Q: What is the target?

A: It is an EthD domain-containing protein from Sphingobium, or possibly one domain of it. The binder is a 91-residue minibinder.

Q: Here is the target sequence: MFKIMTLMKRKSGTSMQQLIDYYENTHSALGLKVWKEIGKAPKRYVRRYFRPMTFGTEQEDMGEAPEMPFDVAMELWFDSREDCEEFFRLGSAPPNGDLFAEDERRFLERDRSLMVVLEEHETDLSA

And here is the starting binder: MKMKKIKAYVYLDKGGGNYEEKELEFEVEEYDKKAALEIKEKILEKFPEYKELIRVDLNSGFLPYKIKIYNEDDDSEIPQVAIFLKELEED

Where is the site?

A: It runs along the target's helices and connecting loop from R81 to E102, and takes in the strand residues F2, I4, M115 and V117. All structures and binding effects here are computed estimates that only experiments could confirm. Each mutant is compared with the template, the best design so far.

Q: Does K68->R + E77->R make the binder less effective?

A: No, it is predicted to be more effective, and becomes the template. The binder's K68 only grazes the target's S92, whereas R68 hydrogen-bonds to the S92 backbone and forms a salt bridge with the target's D98. Arginine's long reach and multiple hydrogen-bond donors suit that pairing. The binder's E77 lay against the target's R105, where R77 now puts like charges together. R68 seems the likelier source of the gain, but neither swap is tested alone.

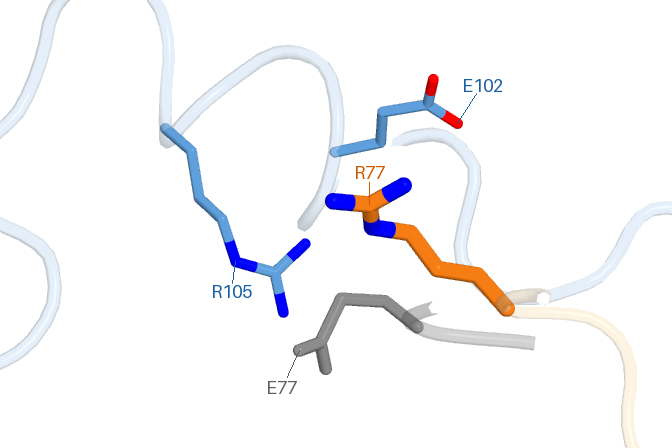
The binder's E77->R, with the old side chain gray, the new one orange, and the target's E102 and R105 blue. Only one of the repeated predictions is pictured each time, with dashes for its possible hydrogen bonds; the text goes by what most predictions agree on, which may be fewer bonds.

Q: How does F62->N + R77->H stack up against the template?

A: Far behind in predicted binding, so it is dropped. The binder's F62 rests on the target's hydrophobic F2, I4, M115 and V117, while R77 sits near the target's R105. The mutant has no reliable pose. Small, polar asparagine is probably a poor match for that greasy patch, though the histidine may contribute.

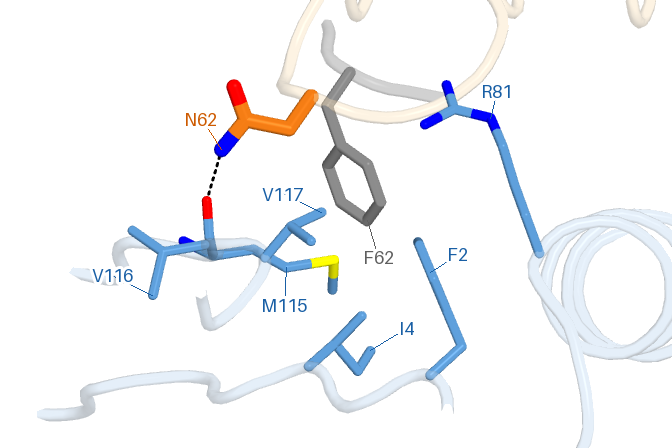
The binder's F62->N near the target's F2, I4, M115 and V117.

Q: Suppose Y9->E + L63->F were present. Would this be a poorer binder?

A: Yes, a much poorer one by prediction. In the template, the binder's Y9 lies against the target's R89 and its L63 against the target's F88. Glutamate could in principle pair with arginine, and phenylalanine with another ring, yet no convincing complex emerges. Shape may matter more here than such pairings.

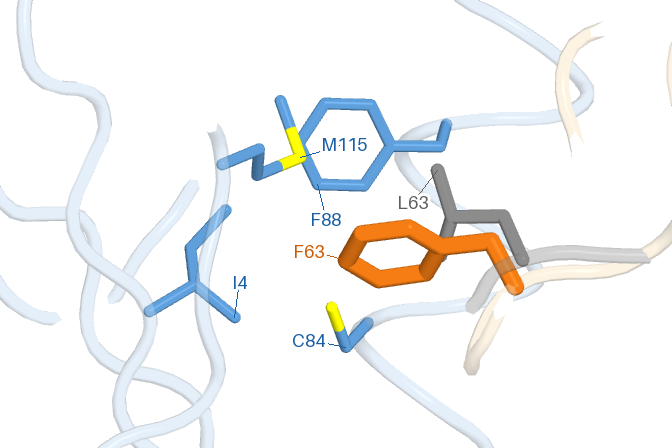
The binder's L63->F beside the target's C84 and F88.

Q: Does F84->I weaken binding?

A: Yes, the prediction is weaker, and the template stays. The binder's F84 is a strand residue covering the target's R89 and A93. Isoleucine is hydrophobic too, but smaller, and in this setting the model cannot place the binder with confidence.

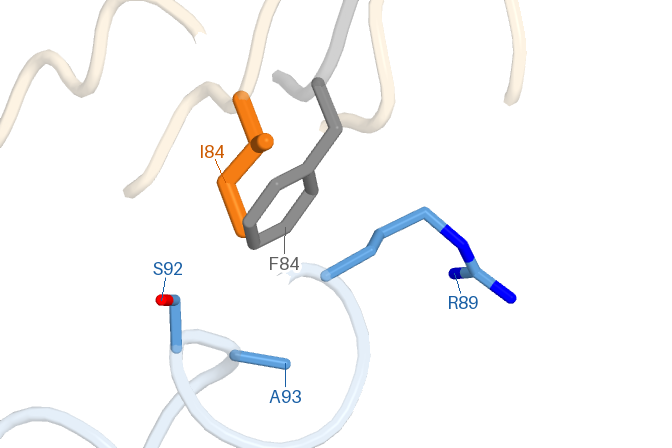
The binder's F84->I facing the target's R89, S92 and A93.

Q: How does I78->F + F84->I compare?

A: It comes out ahead in predicted binding, and both swaps enter the template. The binder's I78 touched the target's G97, while the larger F78 spreads over the target's P95, D98 and L99. The binder's I84 now meets the target's R89, S92 and A93. Its F62 also gains contact with the target's C84, E85 and F88, while losing a backbone hydrogen bond to R81. Since F84->I alone does worse, the ring at 78 appears to make the difference.

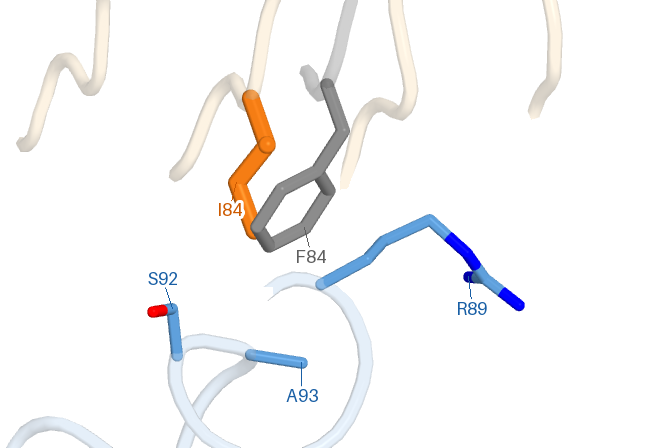
The binder's F84->I, from the paired swaps, with the target's R89, S92 and A93.

Q: Would Y9->V + K86->E make it a poorer binder?

A: Yes, far poorer in the model, with no dependable pose. Valine lacks the ring that the binder's Y9 lays on the target's R89. The binder's K86 forms a salt bridge with the target's E85, and glutamate would turn that attraction into repulsion. Either change could be responsible.

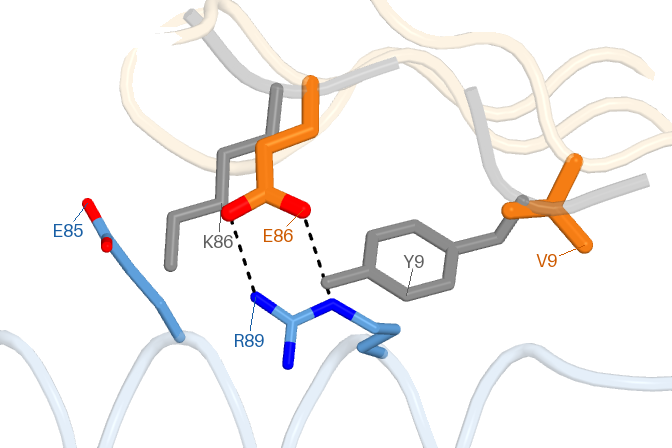
The binder's K86->E and Y9->V near the target's E85 and R89.

Q: Is the binder less effective with F62->L + K66->L?

A: Yes, it is expected to be less effective. The binder's L62 keeps contact with the target's F2, C84 and F88, but loses I4 and E85, suggesting that leucine underfills the space the ring occupied. The binder's position 66 only brushes the target's S92 with either side chain, so its share is unclear.

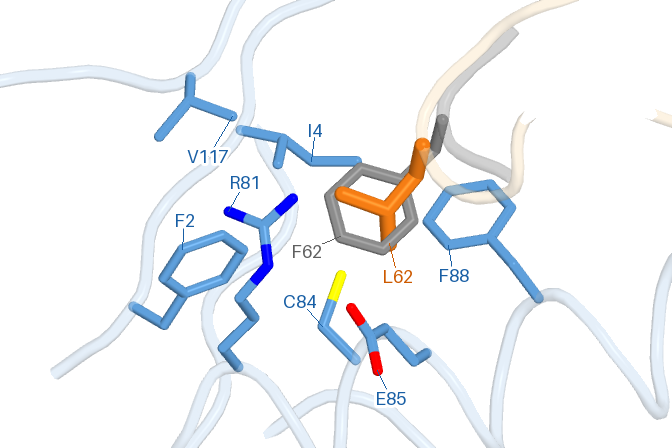
The binder's F62->L among the target's F2, I4, C84, E85 and F88.

Q: Where does K66->Q stand against the template?

A: Ahead of it in predicted binding, so Q66 is kept. Like lysine, the binder's neutral glutamine hardly reaches the target's S92. Elsewhere, the binder's Y19 gains contact with the target's P95, and its R77 stops resting against the target's E102. The contacts offer no clear explanation for the gain.

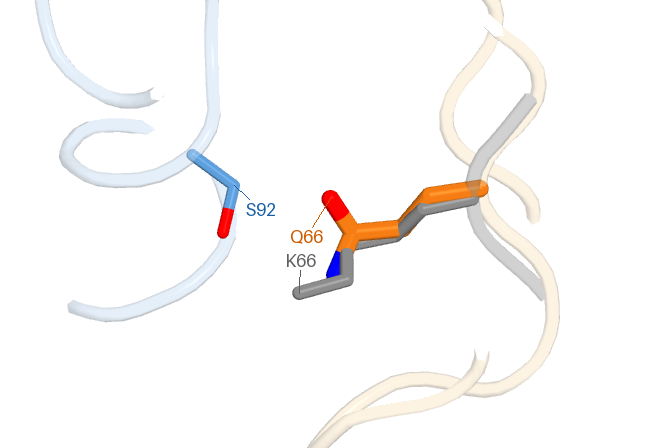
The binder's K66->Q near the target's S92.

Q: Suppose R68->I + R77->K were present. Would binding suffer?

A: Yes, severely, according to the prediction. The binder's I68 makes no lasting contact, giving up arginine's hydrogen bond to the target's S92 and salt bridge with D98. The binder's R77, which in this template bridges to the target's E102, becomes a lysine that merely skims D98. The binder's F78 also loses the target's D98 and L99. New hydrogen bonds from the binder's Q66 to S92 and Y70 to D98 apparently cannot compensate.

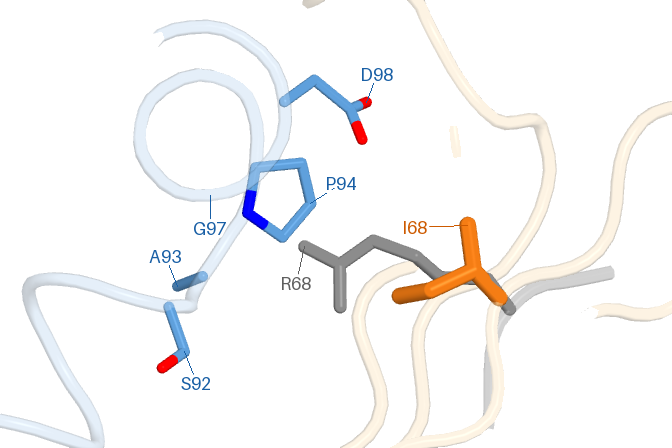
The binder's R68->I opposite the target's S92 and D98.

Q: Does Y9->F + Q66->L make the binder less effective?

A: Yes, its computed binding is weaker. The binder's F9 still lies on the target's R89, and L66 remains at the fringe of the target's S92, although the binder's F62 loses the target's I4. Tyrosine's hydroxyl or a polar residue at 66 might matter, but the contacts do not settle which.

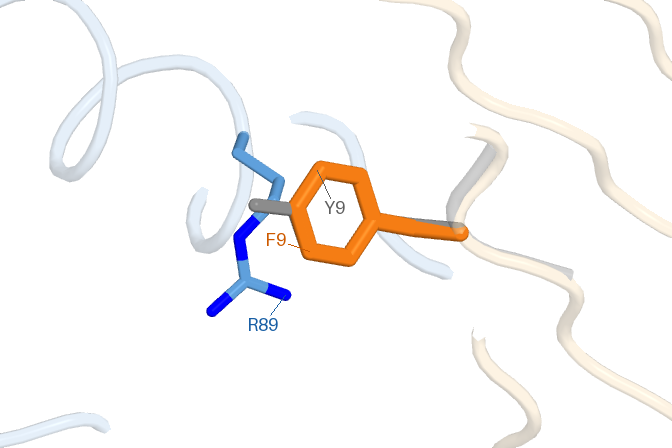
The binder's Y9->F against the target's R89.

Q: How does Y9->Q + L63->K stack up?

A: Far behind in the prediction, without a trustworthy pose. Glutamine removes the binder's ring from the target's R89. The binder's L63 now nestles against the target's E85 and R89, and a lysine there could be drawn to the first but repelled by the second. Losing these nonpolar surfaces is a plausible cause.

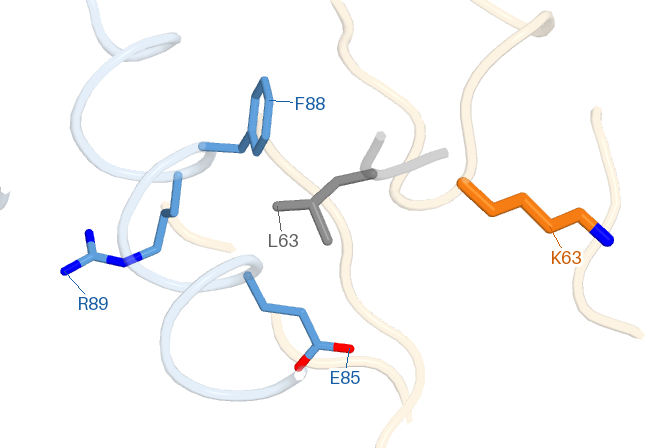
The binder's L63->K, laid onto the earlier design's pose, with the target's E85, F88 and R89.

Q: Would it be a poorer binder with Y9->L + F78->Q?

A: Yes, it is modelled as much poorer, and its placement is uncertain. Both swaps remove a binder ring, one from the target's R89 and the other from the target's P95, D98 and L99. Polar glutamine seems ill suited to covering proline and leucine, but the two effects cannot be separated.

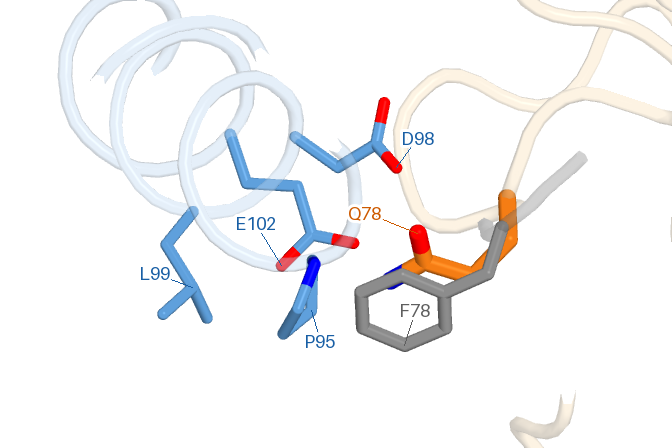
The binder's F78->Q near the target's P95, D98 and L99.

Q: Does Q66->N + I84->V reduce binding?

A: Yes, the predicted drop is large, and no firm pose remains. Each binder side chain is shortened by one carbon. Q66 scarcely meets the target's S92, whereas I84 fits against the target's R89, S92 and A93, so a gap left by valine is the more natural suspect.

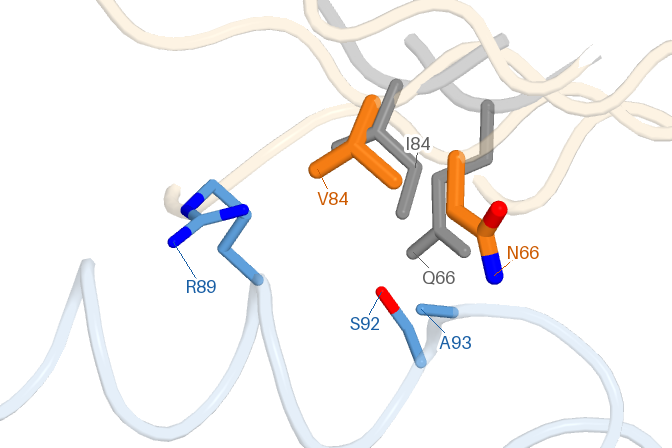
The binder's I84->V and Q66->N near the target's R89, S92 and A93.

Q: How does Y11->R + I84->V fare against the template?

A: It falls far behind in computed binding, with no credible docking arrangement. The binder's Y11 hydrogen-bonds to the target's R89 and covers A93 and P94. Arginine would remove that ring and bring positive charge close to R89. Valine again trims the binder's position 84, so the arginine cannot take all the blame.

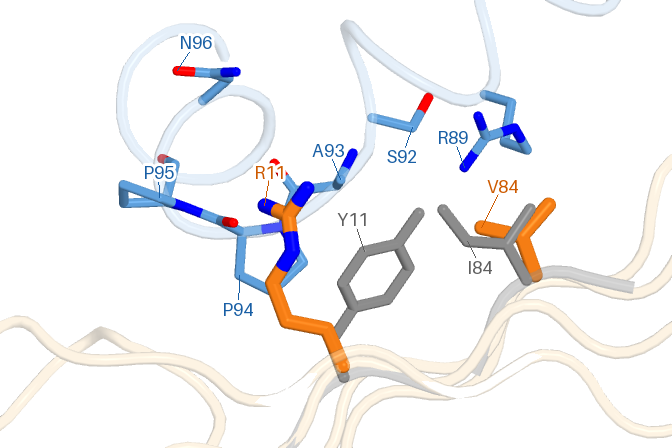
The binder's Y11->R and I84->V, laid onto the earlier design's pose, with the target's R89, A93 and P94.

Q: Suppose F62->V were present. Would the binder be poorer?

A: Yes, it is predicted to be poorer. The binder's V62 still touches the target's helix at C84, E85 and F88, but no longer reaches the strand residues F2, I4 and M115. This lone swap suggests that the position needs enough size to span helix and sheet, as well as hydrophobicity.

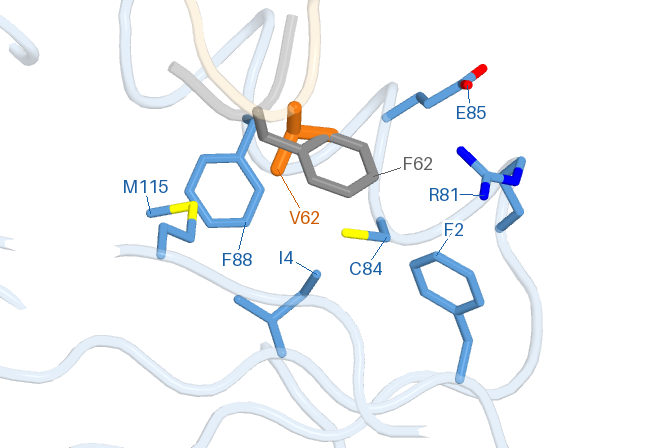
The binder's F62->V among the target's F2, I4, C84, F88 and M115.

Q: Does E41->D + D74->E make the binder less effective?

A: No, the model rates it more effective, and it becomes the template. The binder's position 41 is in a helix and 74 is in a loop. Both keep their negative charge, and neither has a persistent contact with the target before or after, so the interface does not explain the gain.

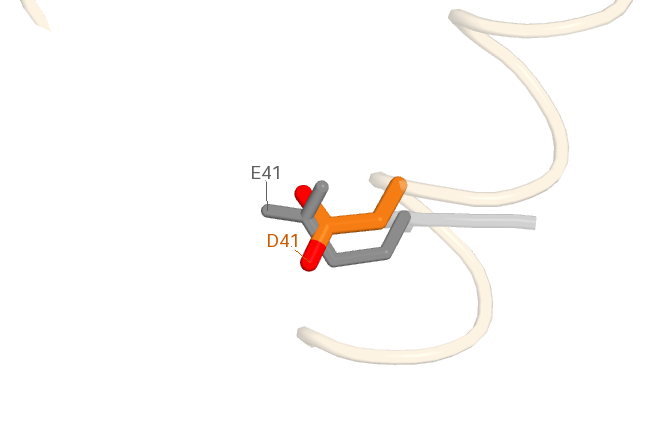
The binder's E41->D, with no target residue close enough to draw.

Q: How does F62->Q + R68->H compare with that template?

A: It trails far behind in predicted binding and has no well-defined pose. Glutamine puts a polar group where the binder's F62 meets the target's F2, F88 and M115. Histidine is shorter than the binder's R68 and mostly uncharged, so it would probably lose the salt bridge with the target's D98.

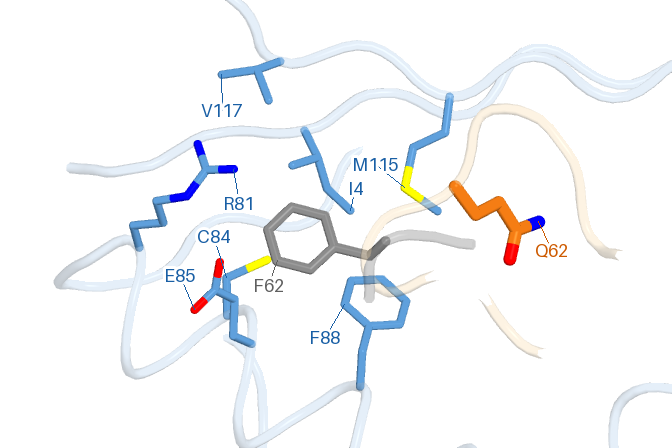
The binder's F62->Q near the target's C84, F88 and M115.

Q: Would F78->L + P79->M leave a poorer binder?

A: Yes, a far poorer one is expected, and the model cannot settle on a pose. Leucine offers less surface than the binder's F78 to the target's P95, D98 and L99. The binder's P79 rests on the target's P94, and replacing it may also loosen the loop carrying R77 and F78.

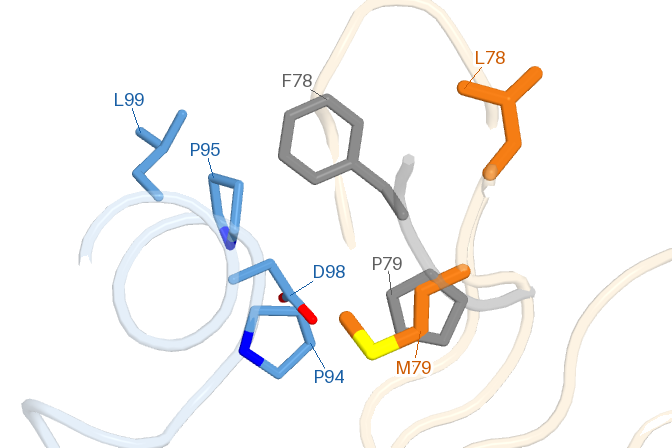
The binder's F78->L and P79->M, laid onto the earlier design's pose, with the target's P94, P95, D98 and L99.

Q: Does Y70->K + K86->D weaken binding?

A: Yes, greatly in the prediction, leaving the pose unresolved. The binder's Y70 only just reaches the target's D98, though it could support the binder's own fold. Aspartate at 86 would replace the salt bridge to the target's E85 with like charges, as glutamate would in the earlier mutant.

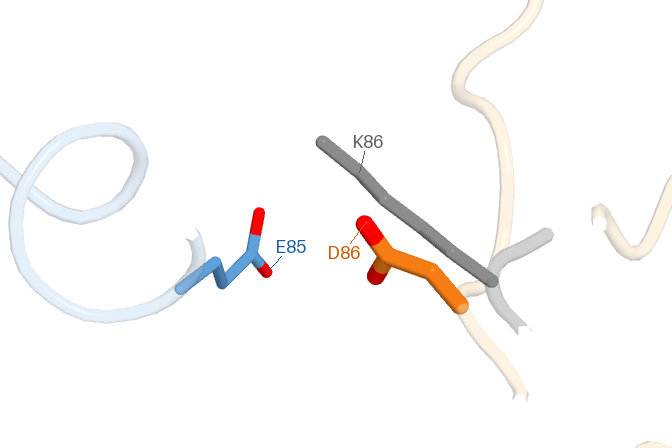
The binder's K86->D beside the target's E85.

Q: Which design is best overall?

A: The template carrying E41->D + K66->Q + K68->R + D74->E + E77->R + I78->F + F84->I. It is predicted to bind far better than the starting binder, with a confidently modelled interface.

Its sequence is: MKMKKIKAYVYLDKGGGNYEEKELEFEVEEYDKKAALEIKDKILEKFPEYKELIRVDLNSGFLPYQIRIYNEDEDSRFPQVAIILKELEED

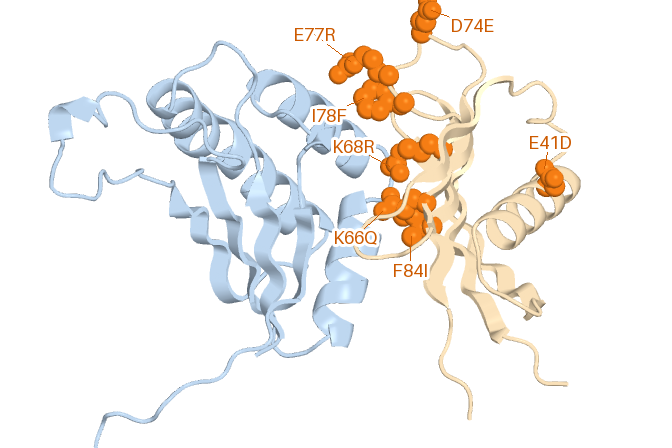
The final complex, with the target pale blue, the binder pale orange, and side chains that differ from the start as orange spheres.

Q: What does this target want from a binder?

A: The predictions favor large hydrophobic rings at the binder's positions 62 and 78, the first spanning the target's F2, F88 and M115, the second covering P95 and L99. They favor keeping the binder's Y9 and Y11 around the target's R89, L63 against the helix, P79 on the target's P94, and isoleucine at 84 provided F78 accompanies it.

Around that core, the favored binder charges are positive: R68 for the target's D98, R77 for E102 and K86 for E85. Glutamine is preferred to lysine at the binder's 66, for unclear reasons.

The predictions argue against smaller or polar side chains at the binder's 9, 62 and 78, valine at 84, acids at 86, and giving up arginine at 68. Most of those warnings come from paired swaps, so they are less certain for any one position.